# Designing a minibinder against the ribonuclease P protein

The target was the protein component of bacterial ribonuclease P.

Target sequence: MEGLINRKFRLTKRTDFERVRREGTSYAHPLIVLVACRSEVSPEQAAPENGPNETPERLRIAVAAGKSIGNAVARNYAKRRMREAIRPLIAYMVTGWDLLFLARRPQQKADFEALQHAVKTVLRRAKLLKETR

Starting minibinder: DEKEEIERHLKYMKKEMKKDGYTDEEFEYLKKNGIFDIYEGEDDDGEPFYINLFVDNINGEDVVSAMSVMKEGQ

Folding the sequences together gives this model.
């Protein structure tokens, strides 16, 4: 319950996962694979719920854990660690993207700081971090 | 049991890779030389989905070489 990415920012539809696979770009790191795909539809053009306030393009995130990590308890823990590493970076991410983070097996032996670094690394390689400095 | 699950996912992966234009030789190369793993997530309905992934190490760098999305029961 705690440590989860806000429901507003979740990538959850099956057809979206298939699109992300088909059209996305992958960035591999020893701890993580990031698959990044541009949002299918602009909020301004697609849905009236965004209104005339020129709401920025959306950002949606999904997390999955590799089965080689271990059993369901181990995989759920890995997903939770991933969400905790991602959550504070959301404010610094470029909008208009659908992101799929895959937790790889070596994550089991990485401390949280290494995981945070891995997340930042793949996001920088994808040019998805807003660099203020 | 787990071997059977891996083989089902590999069979599905081969089929999807052929649709993407990969040859049988390319599939066998990745099966022999790459790292295959199955990544499990959940959709809106709480139903599992799977990402099947081959990673190859090319010139010291990990590269995603092939990927497929699979539903439970496929």
């Amino acid at each position: 319950m705690e440590g989860l990415i806000n429901r507003k920012f979740r990538l959850t539809k099956r057809t979206d996962f298939e699109r992300v696979r088909r059209e996305g770009t992958s960035y591999a790191h020893p701890l993580i694979v990031l698959v990044a795909c541009r949002s299918e539809v602009s909020p301004e053009q697609a849905a009236p719920e965004n209104g005339p306030n020129e709401t920025p393009e959306r950002l949606r995130i999904a997390v999955a854990a590799g089965k080689s990590i271990g059993n369901a308890v181990a995989r759920n823990y890995a997903k939770r660690r991933m969400r905790e590493a991602i959550r504070p970076l959301i404010a610094y991410m470029v909008t208009g993207w659908d992101l799929l983070f895959l937790a790889r097996r070596p994550q089991q032996k990485a401390d949280f700081e290494a995981l945070q670094h891995a997340v930042k690394t793949v996001l920088r390689r994808a040019k998805l971090l807003k660099e203020t400095r | 049991d787990e071997k059977e699950e891996i083989e089902r996912h590999l069979k599905y992966m081969k089929k999807e890779m052929k649709k993407d234009g990969y040859t049988d030789e390319e599939f066998e190369y990745l099966k022999k030389n790459g790292i295959f793993d199955i990544y499990e997530g959940e959709d809106d309905d709480g139903e599992p989905f799977y990402i099947n992934l081959f990673v190859d190490n090319i010139n010291g760098e990990d590269v995603v070489s092939a990927m497929s999305v699979m539903k439970e029961g496929q």

All structures and changes in binding described here were predicted by computation; none was measured.

## The binder's sheet and first helix

Round 1 put glutamate in place of the binder's Asp20, alanine in place of Val64 and lysine in place of Val69. Predicted affinity fell sharply. In the first helix, Asp20 had formed a salt bridge with target Arg21. On the third strand, Val64 had rested against target Ser26 and Val33, and Val69 against Phe17 and Arg21. None of the replacements held a steady contact, and the binder shifted. Lost nonpolar packing and a positive charge near Arg21 were both plausible causes.

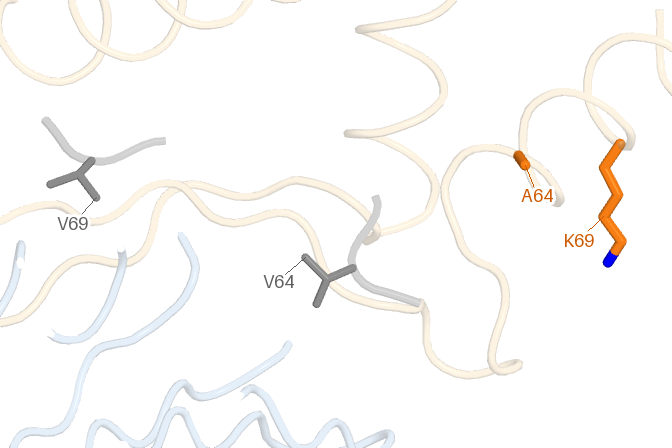
Lysine in place of Val69 and alanine in place of Val64, with the old binder overlaid on the new pose, old side chains gray and new ones orange; target residues, blue in these close-ups, are too distant to appear. The close-ups each come from a single predicted structure, whose polar contacts are dashed; the discussion ignores those that don't recur across predictions.

Round 2 tried glutamate in place of Asp37, histidine in place of Asp43 and aspartate in place of Met67. The design ranked far lower, with no reliable placement on the target. On the binder's first strand, Asp37 had hydrogen-bonded to target Ser68 and the backbone of Lys67 and Ser68, while Asp43 had paired with target Arg14. Binder Met67 had lain against target Arg21 and Val35. Any of these disturbances could have mattered.

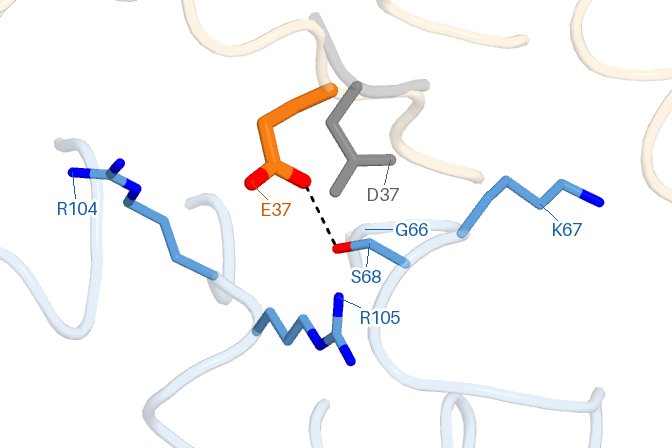
Glutamate in place of Asp37, with target Gly66, Lys67, Ser68 and Arg104.

With glutamate in place of Asp20, serine in place of Ile51 and leucine in place of Val55, round 3 greatly reduced predicted binding. Binder Glu20 kept the salt bridge to target Arg21, and Leu55, like the valine, only grazed the target. The clearest loss was on the second strand, where Ile51 had covered target Leu100 and Leu102. Small, polar serine hardly reached them, probably leaving a hydrophobic patch poorly covered.

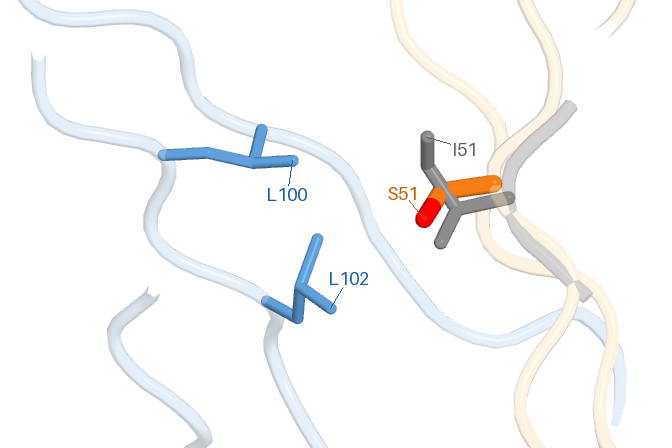
Serine in place of Ile51, beside target Leu100 and Leu102.

Round 4 combined glutamate in place of Asp20, glutamate in place of Asp56 and arginine in place of Lys71. Predicted affinity rose, and this became the running best. Binder Glu20 again paired with target Arg21, and position 56 had no lasting contact before or after. Lys71 had leaned on target Arg14, whereas the arginine only brushed Lys13. These contacts did not explain the gain, and no single edit could be credited.

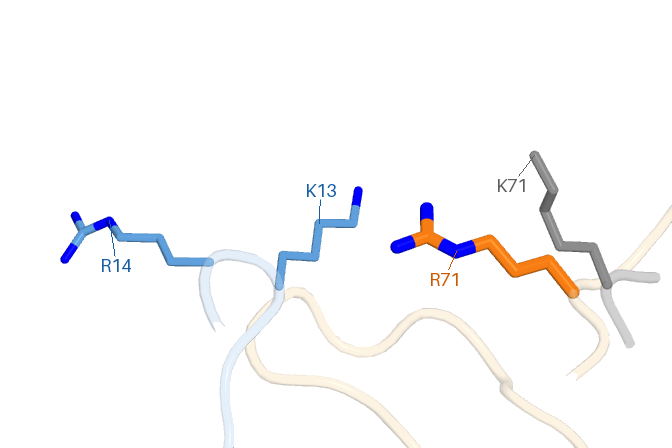
Arginine in place of Lys71, near target Lys13 and Arg14.

## The first strand and its neighbors

In round 5 the binder received serine in place of Asp37, phenylalanine in place of Tyr39 and aspartate in place of Glu47. It ranked lower than the running best. Phe39 preserved the tyrosine's packing on target Ala65, Gly66, Leu102, Ala103 and Arg104, and position 47 stayed out of contact. Ser37, however, lost the hydrogen bonds around target Lys67 and Ser68. That seemed the likeliest cost, since a carboxylate is well suited to accepting bonds from backbone NH groups.

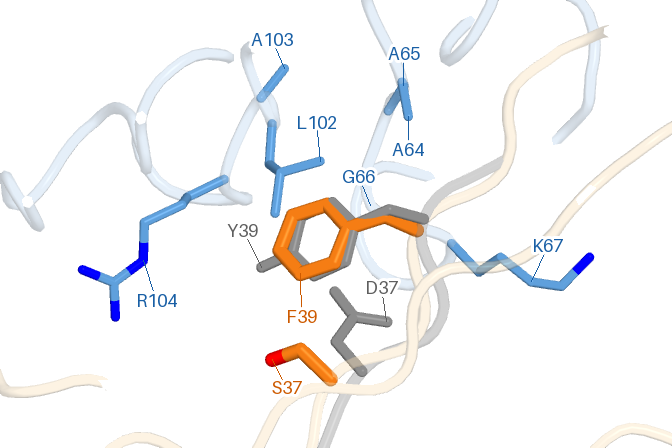
Phenylalanine in place of Tyr39 and serine in place of Asp37, with target Ala64 through Lys67 and Leu102 through Arg104.

Round 6 brought proline in place of Glu20, leucine in place of Ile38 and phenylalanine in place of Tyr50. Together they were predicted to be very harmful. Leu38 retained both the backbone hydrogen bond and the packing with target Lys67, but Phe50 lost touch with that lysine, and binder Glu5 and Asp37 loosened their hold on it. Proline removed the salt bridge to target Arg21 and may also have distorted the binder's helix.

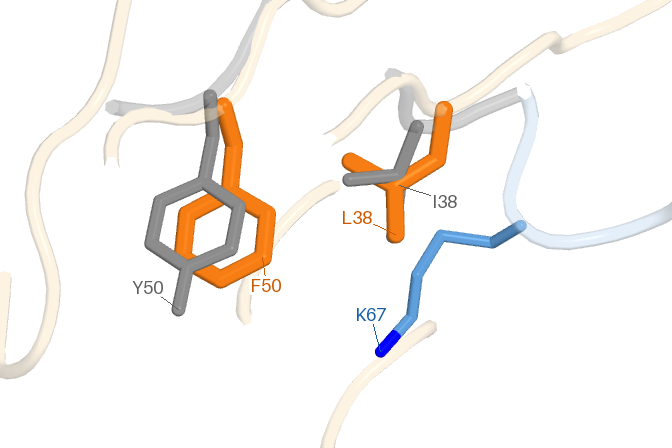
Leucine in place of Ile38 and phenylalanine in place of Tyr50, around target Lys67.

Round 7 placed arginine in place of Tyr39, glutamine in place of Asp43 and aspartate in place of the binder's Ser68. By the model, this design was far less likely to bind, and its position on the target was uncertain. Asp43 had been touching target Phe17, and the serine had only skimmed Arg21. Tyr39 had a much broader footprint, and exchanging its flat ring for a flexible positive side chain near target Arg104 may have done the most damage.

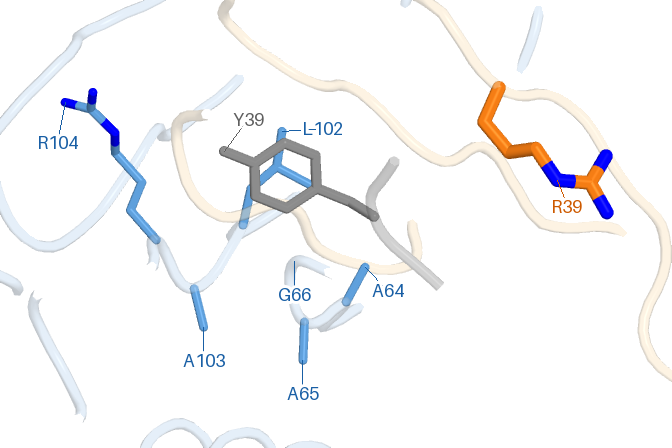
Arginine in place of Tyr39, overlaid on the earlier pose, with target Ala64 through Gly66 and Leu102 through Arg104.

Round 8 used tyrosine in place of Ile38, glutamate in place of Tyr39 and tryptophan in place of Asp62. Predicted affinity dropped steeply, again without a dependable pose. The edits altered the binder residue bonded to target Lys67, removed the ring beside it, and took away the acid that had paired with target Arg104. Alongside round 7, this suggested that the largely nonpolar site of Tyr39 disfavored either charge, although neither round isolated that position.

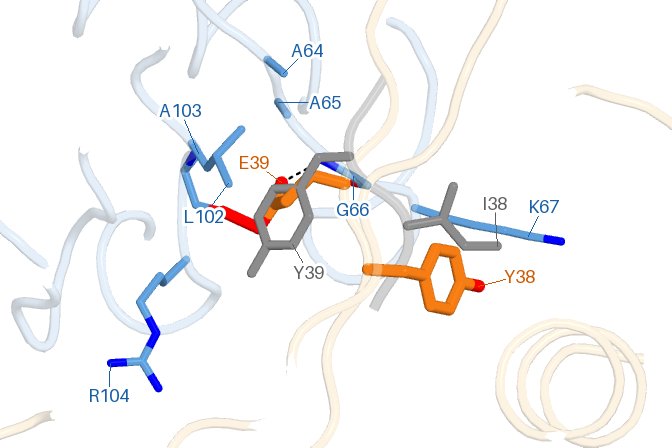
Glutamate in place of Tyr39 and tyrosine in place of Ile38, with target Ala64 through Lys67 and Leu102 through Arg104.

For round 9, the edits were valine in place of Ile38, aspartate in place of Glu40 and aspartate in place of Glu47. Predicted binding was much reduced, and no trustworthy complex emerged. Binder Glu47 had made no steady contact, but Ile38 and Glu40 had formed backbone hydrogen bonds with target Lys67 and Ala65, respectively. Glu40 had also reached the charges of Lys67 and Arg75. Each edit removed just one carbon, so reach may have mattered here, as might aspartate's poor fit in strands.

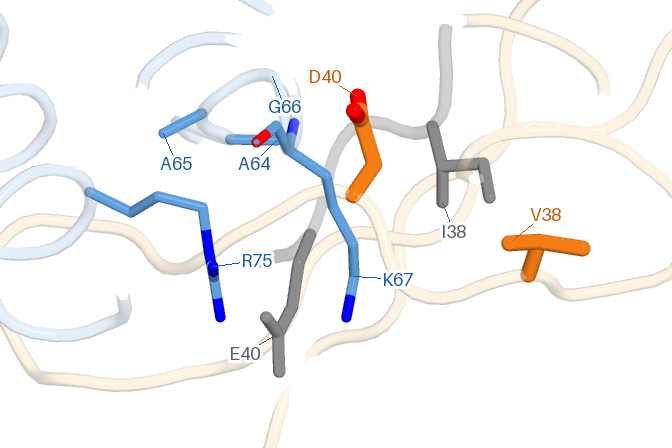
Aspartate in place of Glu40 and valine in place of Ile38, overlaid on the earlier pose, with target Ala64 through Lys67 and Arg75.

## Around the target's Phe17 and Arg21

Round 10 introduced tyrosine in place of Asp43, serine in place of Asp45 and arginine in place of Tyr50. The result ranked lower. Tyr43 touched target Phe17 as the aspartate had, and loop position 45 remained clear of the target. Arg50 gave up the tyrosine's contact with target Lys67. The edits also made the binder less negative, which probably suited this lysine- and arginine-rich surface poorly.

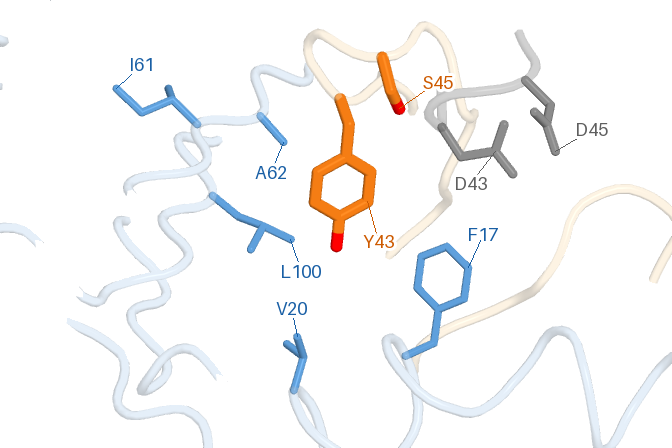
Tyrosine in place of Asp43 and serine in place of Asp45, with the old binder overlaid on the new pose, near target Phe17, Val20, Ile61, Ala62 and Leu100.

Round 11 made one edit, leucine in place of Gly41. Predicted affinity rose sharply, making this the running best. The first-strand glycine had scarcely met target Val63 and Ala64, whereas leucine packed against Phe17 and Ala64. It apparently filled a nonpolar gap, and may also have steadied the strand. Binder Tyr39 gained a hydrogen bond to the backbone of target Ala103, and Asp44 gained one to Thr12. The gain came even though Tyr39 left target Arg104 and Glu40 lost its backbone bond to Ala65.

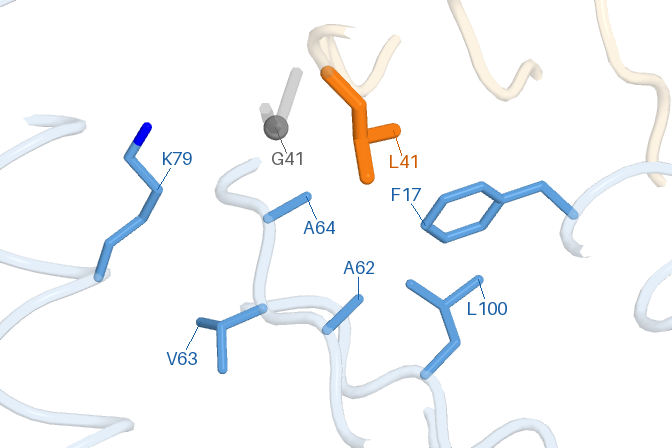
Leucine in place of Gly41, among target Phe17, Ala62, Val63, Ala64, Lys79 and Leu100.

Round 12 tested leucine in place of the binder's Ser68, on the third strand. Predicted affinity fell. Both side chains made only glancing contact with target Arg21, and binder Tyr50 even gained packing on target Lys67, so the contacts left the decline unexplained. The extra hydrophobic bulk had found no new surface to cover.

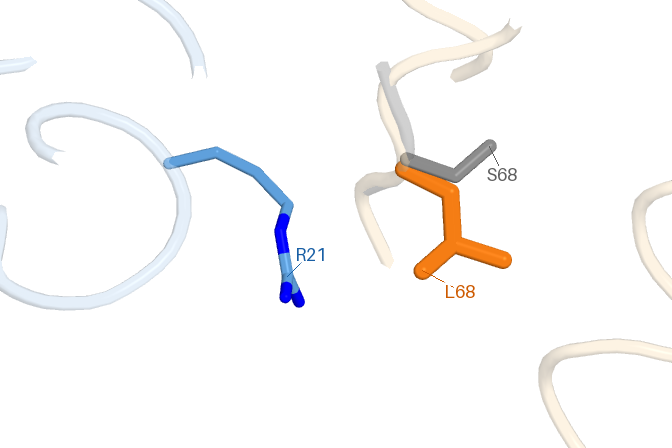
Leucine in place of binder Ser68, near target Arg21.

Round 13 set aspartate in place of Glu20, glycine in place of Leu41 and aspartate in place of Glu56, restoring the starting residues there. It ranked far below the running best. Binder Asp20 still paired with target Arg21, and position 56 still had no steady partner. Glycine, though, surrendered the packing on target Phe17 and Ala64, and the hydrogen bonds gained in round 11 disappeared. Given that round, losing the leucine probably accounted for much of the drop.

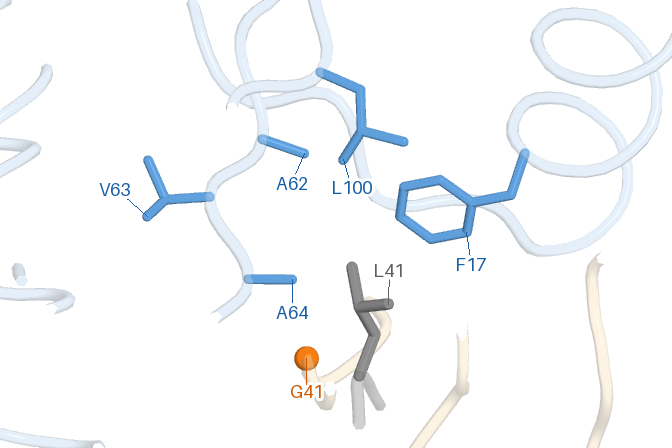
Glycine in place of Leu41, with target Phe17, Ala62, Val63, Ala64 and Leu100.

In round 14 came tyrosine in place of Leu41, asparagine in place of Asp44 and leucine in place of Met67. The combination was predicted to be harmful. Tyr41 lay against target Ala62 instead of Phe17 and Ala64, perhaps too large for the leucine's niche. In the binder's loop, Asn44 touched target Thr12 without the hydrogen bond, while binder Leu67 kept target Arg21 but no longer reached Val35. The loss could not be pinned on one edit.

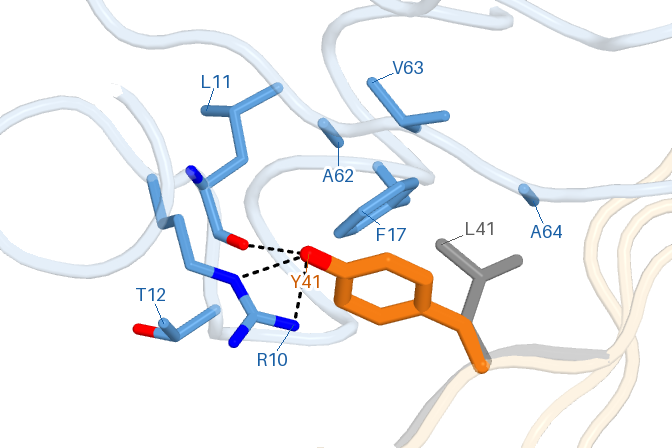
Tyrosine in place of Leu41, with target Thr12, Phe17 and Ala62 through Ala64.

Round 15 joined leucine in place of Phe49, lysine in place of Met67 and proline in place of Val69. The binder became much less likely to bind, by the model. On its second strand, Leu49 kept target Arg14 and Phe17 and added Glu18 and Arg21. But both third-strand replacements lost contact, giving up target Glu18 and Val35 as well as their packing on Arg21, and binder Glu20 lost its salt bridge. Lysine may have been repelled by Arg21, and proline may have disrupted the strand.

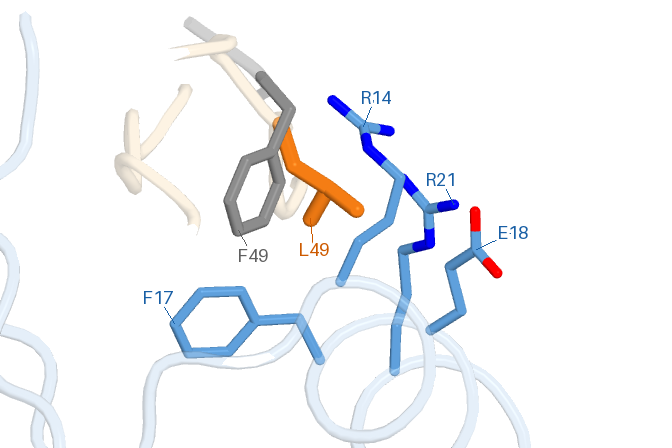
Leucine in place of Phe49, with target Arg14, Phe17, Glu18 and Arg21.

## The target's Lys67 and the loop at Thr12

Round 16 put glutamate in place of Ile38. Predicted binding was reduced. The glutamate kept the backbone bond and packing with target Lys67 and added a salt bridge, while binder Glu5 lost packing on that lysine and Leu53 on target Val33. With acids already around Lys67, another may have offered too little to repay the loss of a hydrophobic, strand-favoring residue.

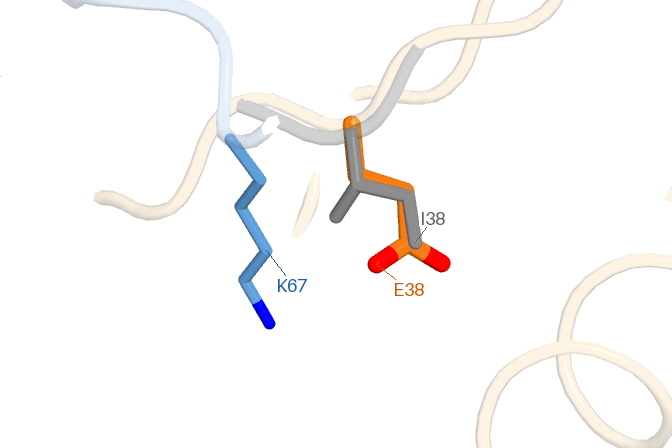
Glutamate in place of Ile38, beside target Lys67.

Round 17 tried glutamate in place of Asp44. Predicted binding was essentially unchanged, and the running best stayed. The aspartate had packed against and hydrogen-bonded to target Thr12. Glutamate instead formed a backbone-to-backbone bond with Thr12, touched Lys13 and bonded to the backbone of Arg14. The binder's loop seemed able to accommodate either acid.

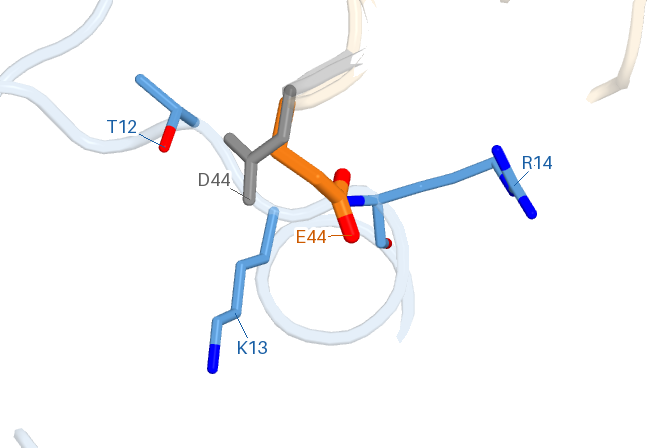
Glutamate in place of Asp44, with target Thr12, Lys13 and Arg14.

## The whole interface

The best design overall came from round 11 and ranked far higher than the start, with a confidently predicted interface. It carried Glu20, Glu56 and Arg71 from round 4, plus Leu41.

Final minibinder: DEKEEIERHLKYMKKEMKKEGYTDEEFEYLKKNGIFDIYELEDDDGEPFYINLFVENINGEDVVSAMSVMREGQ

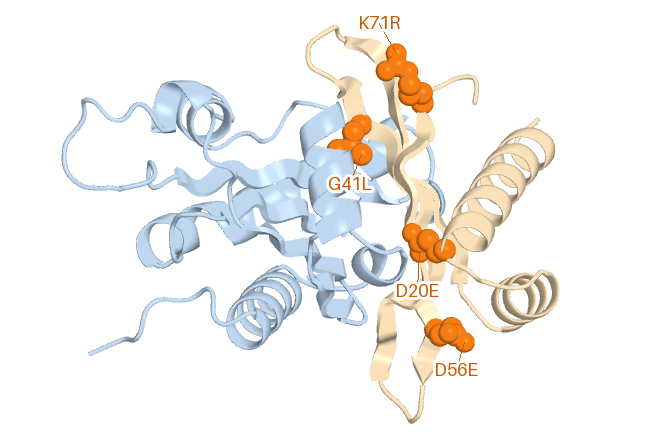
The final complex, with the target pale blue, the binder pale orange and side chains that differ from the start as orange spheres.

The predictions favored a nonpolar center. The clearest evidence was for leucine at binder position 41, against target Phe17 and Ala64. Beside it, they favored an aromatic ring at 39, over target Ala64 through Gly66, Leu102 and Ala103, and isoleucine at 38, against Lys67. Hydrophobic binder residues at 49, 51, 53, 64, 67 and 69 covered the target's sheet and the helix bearing Phe17 and Arg21, though the support for these came from contacts and combined edits.

Around that center, the predictions favored well-placed acids on the binder: Asp37 at the backbone of target Lys67 and Ser68, Glu5 and Glu40 at Lys67, Glu20 at Arg21, Asp62 at Arg104, and either acid at 44 by Thr12.

They disfavored glutamate at binder position 38, despite its salt bridge, and leucine at 68. More tentatively, they argued against charges at 39, 67 and 69, shrinking the side chains that cover the target's sheet, and proline in the binder's helix or strands.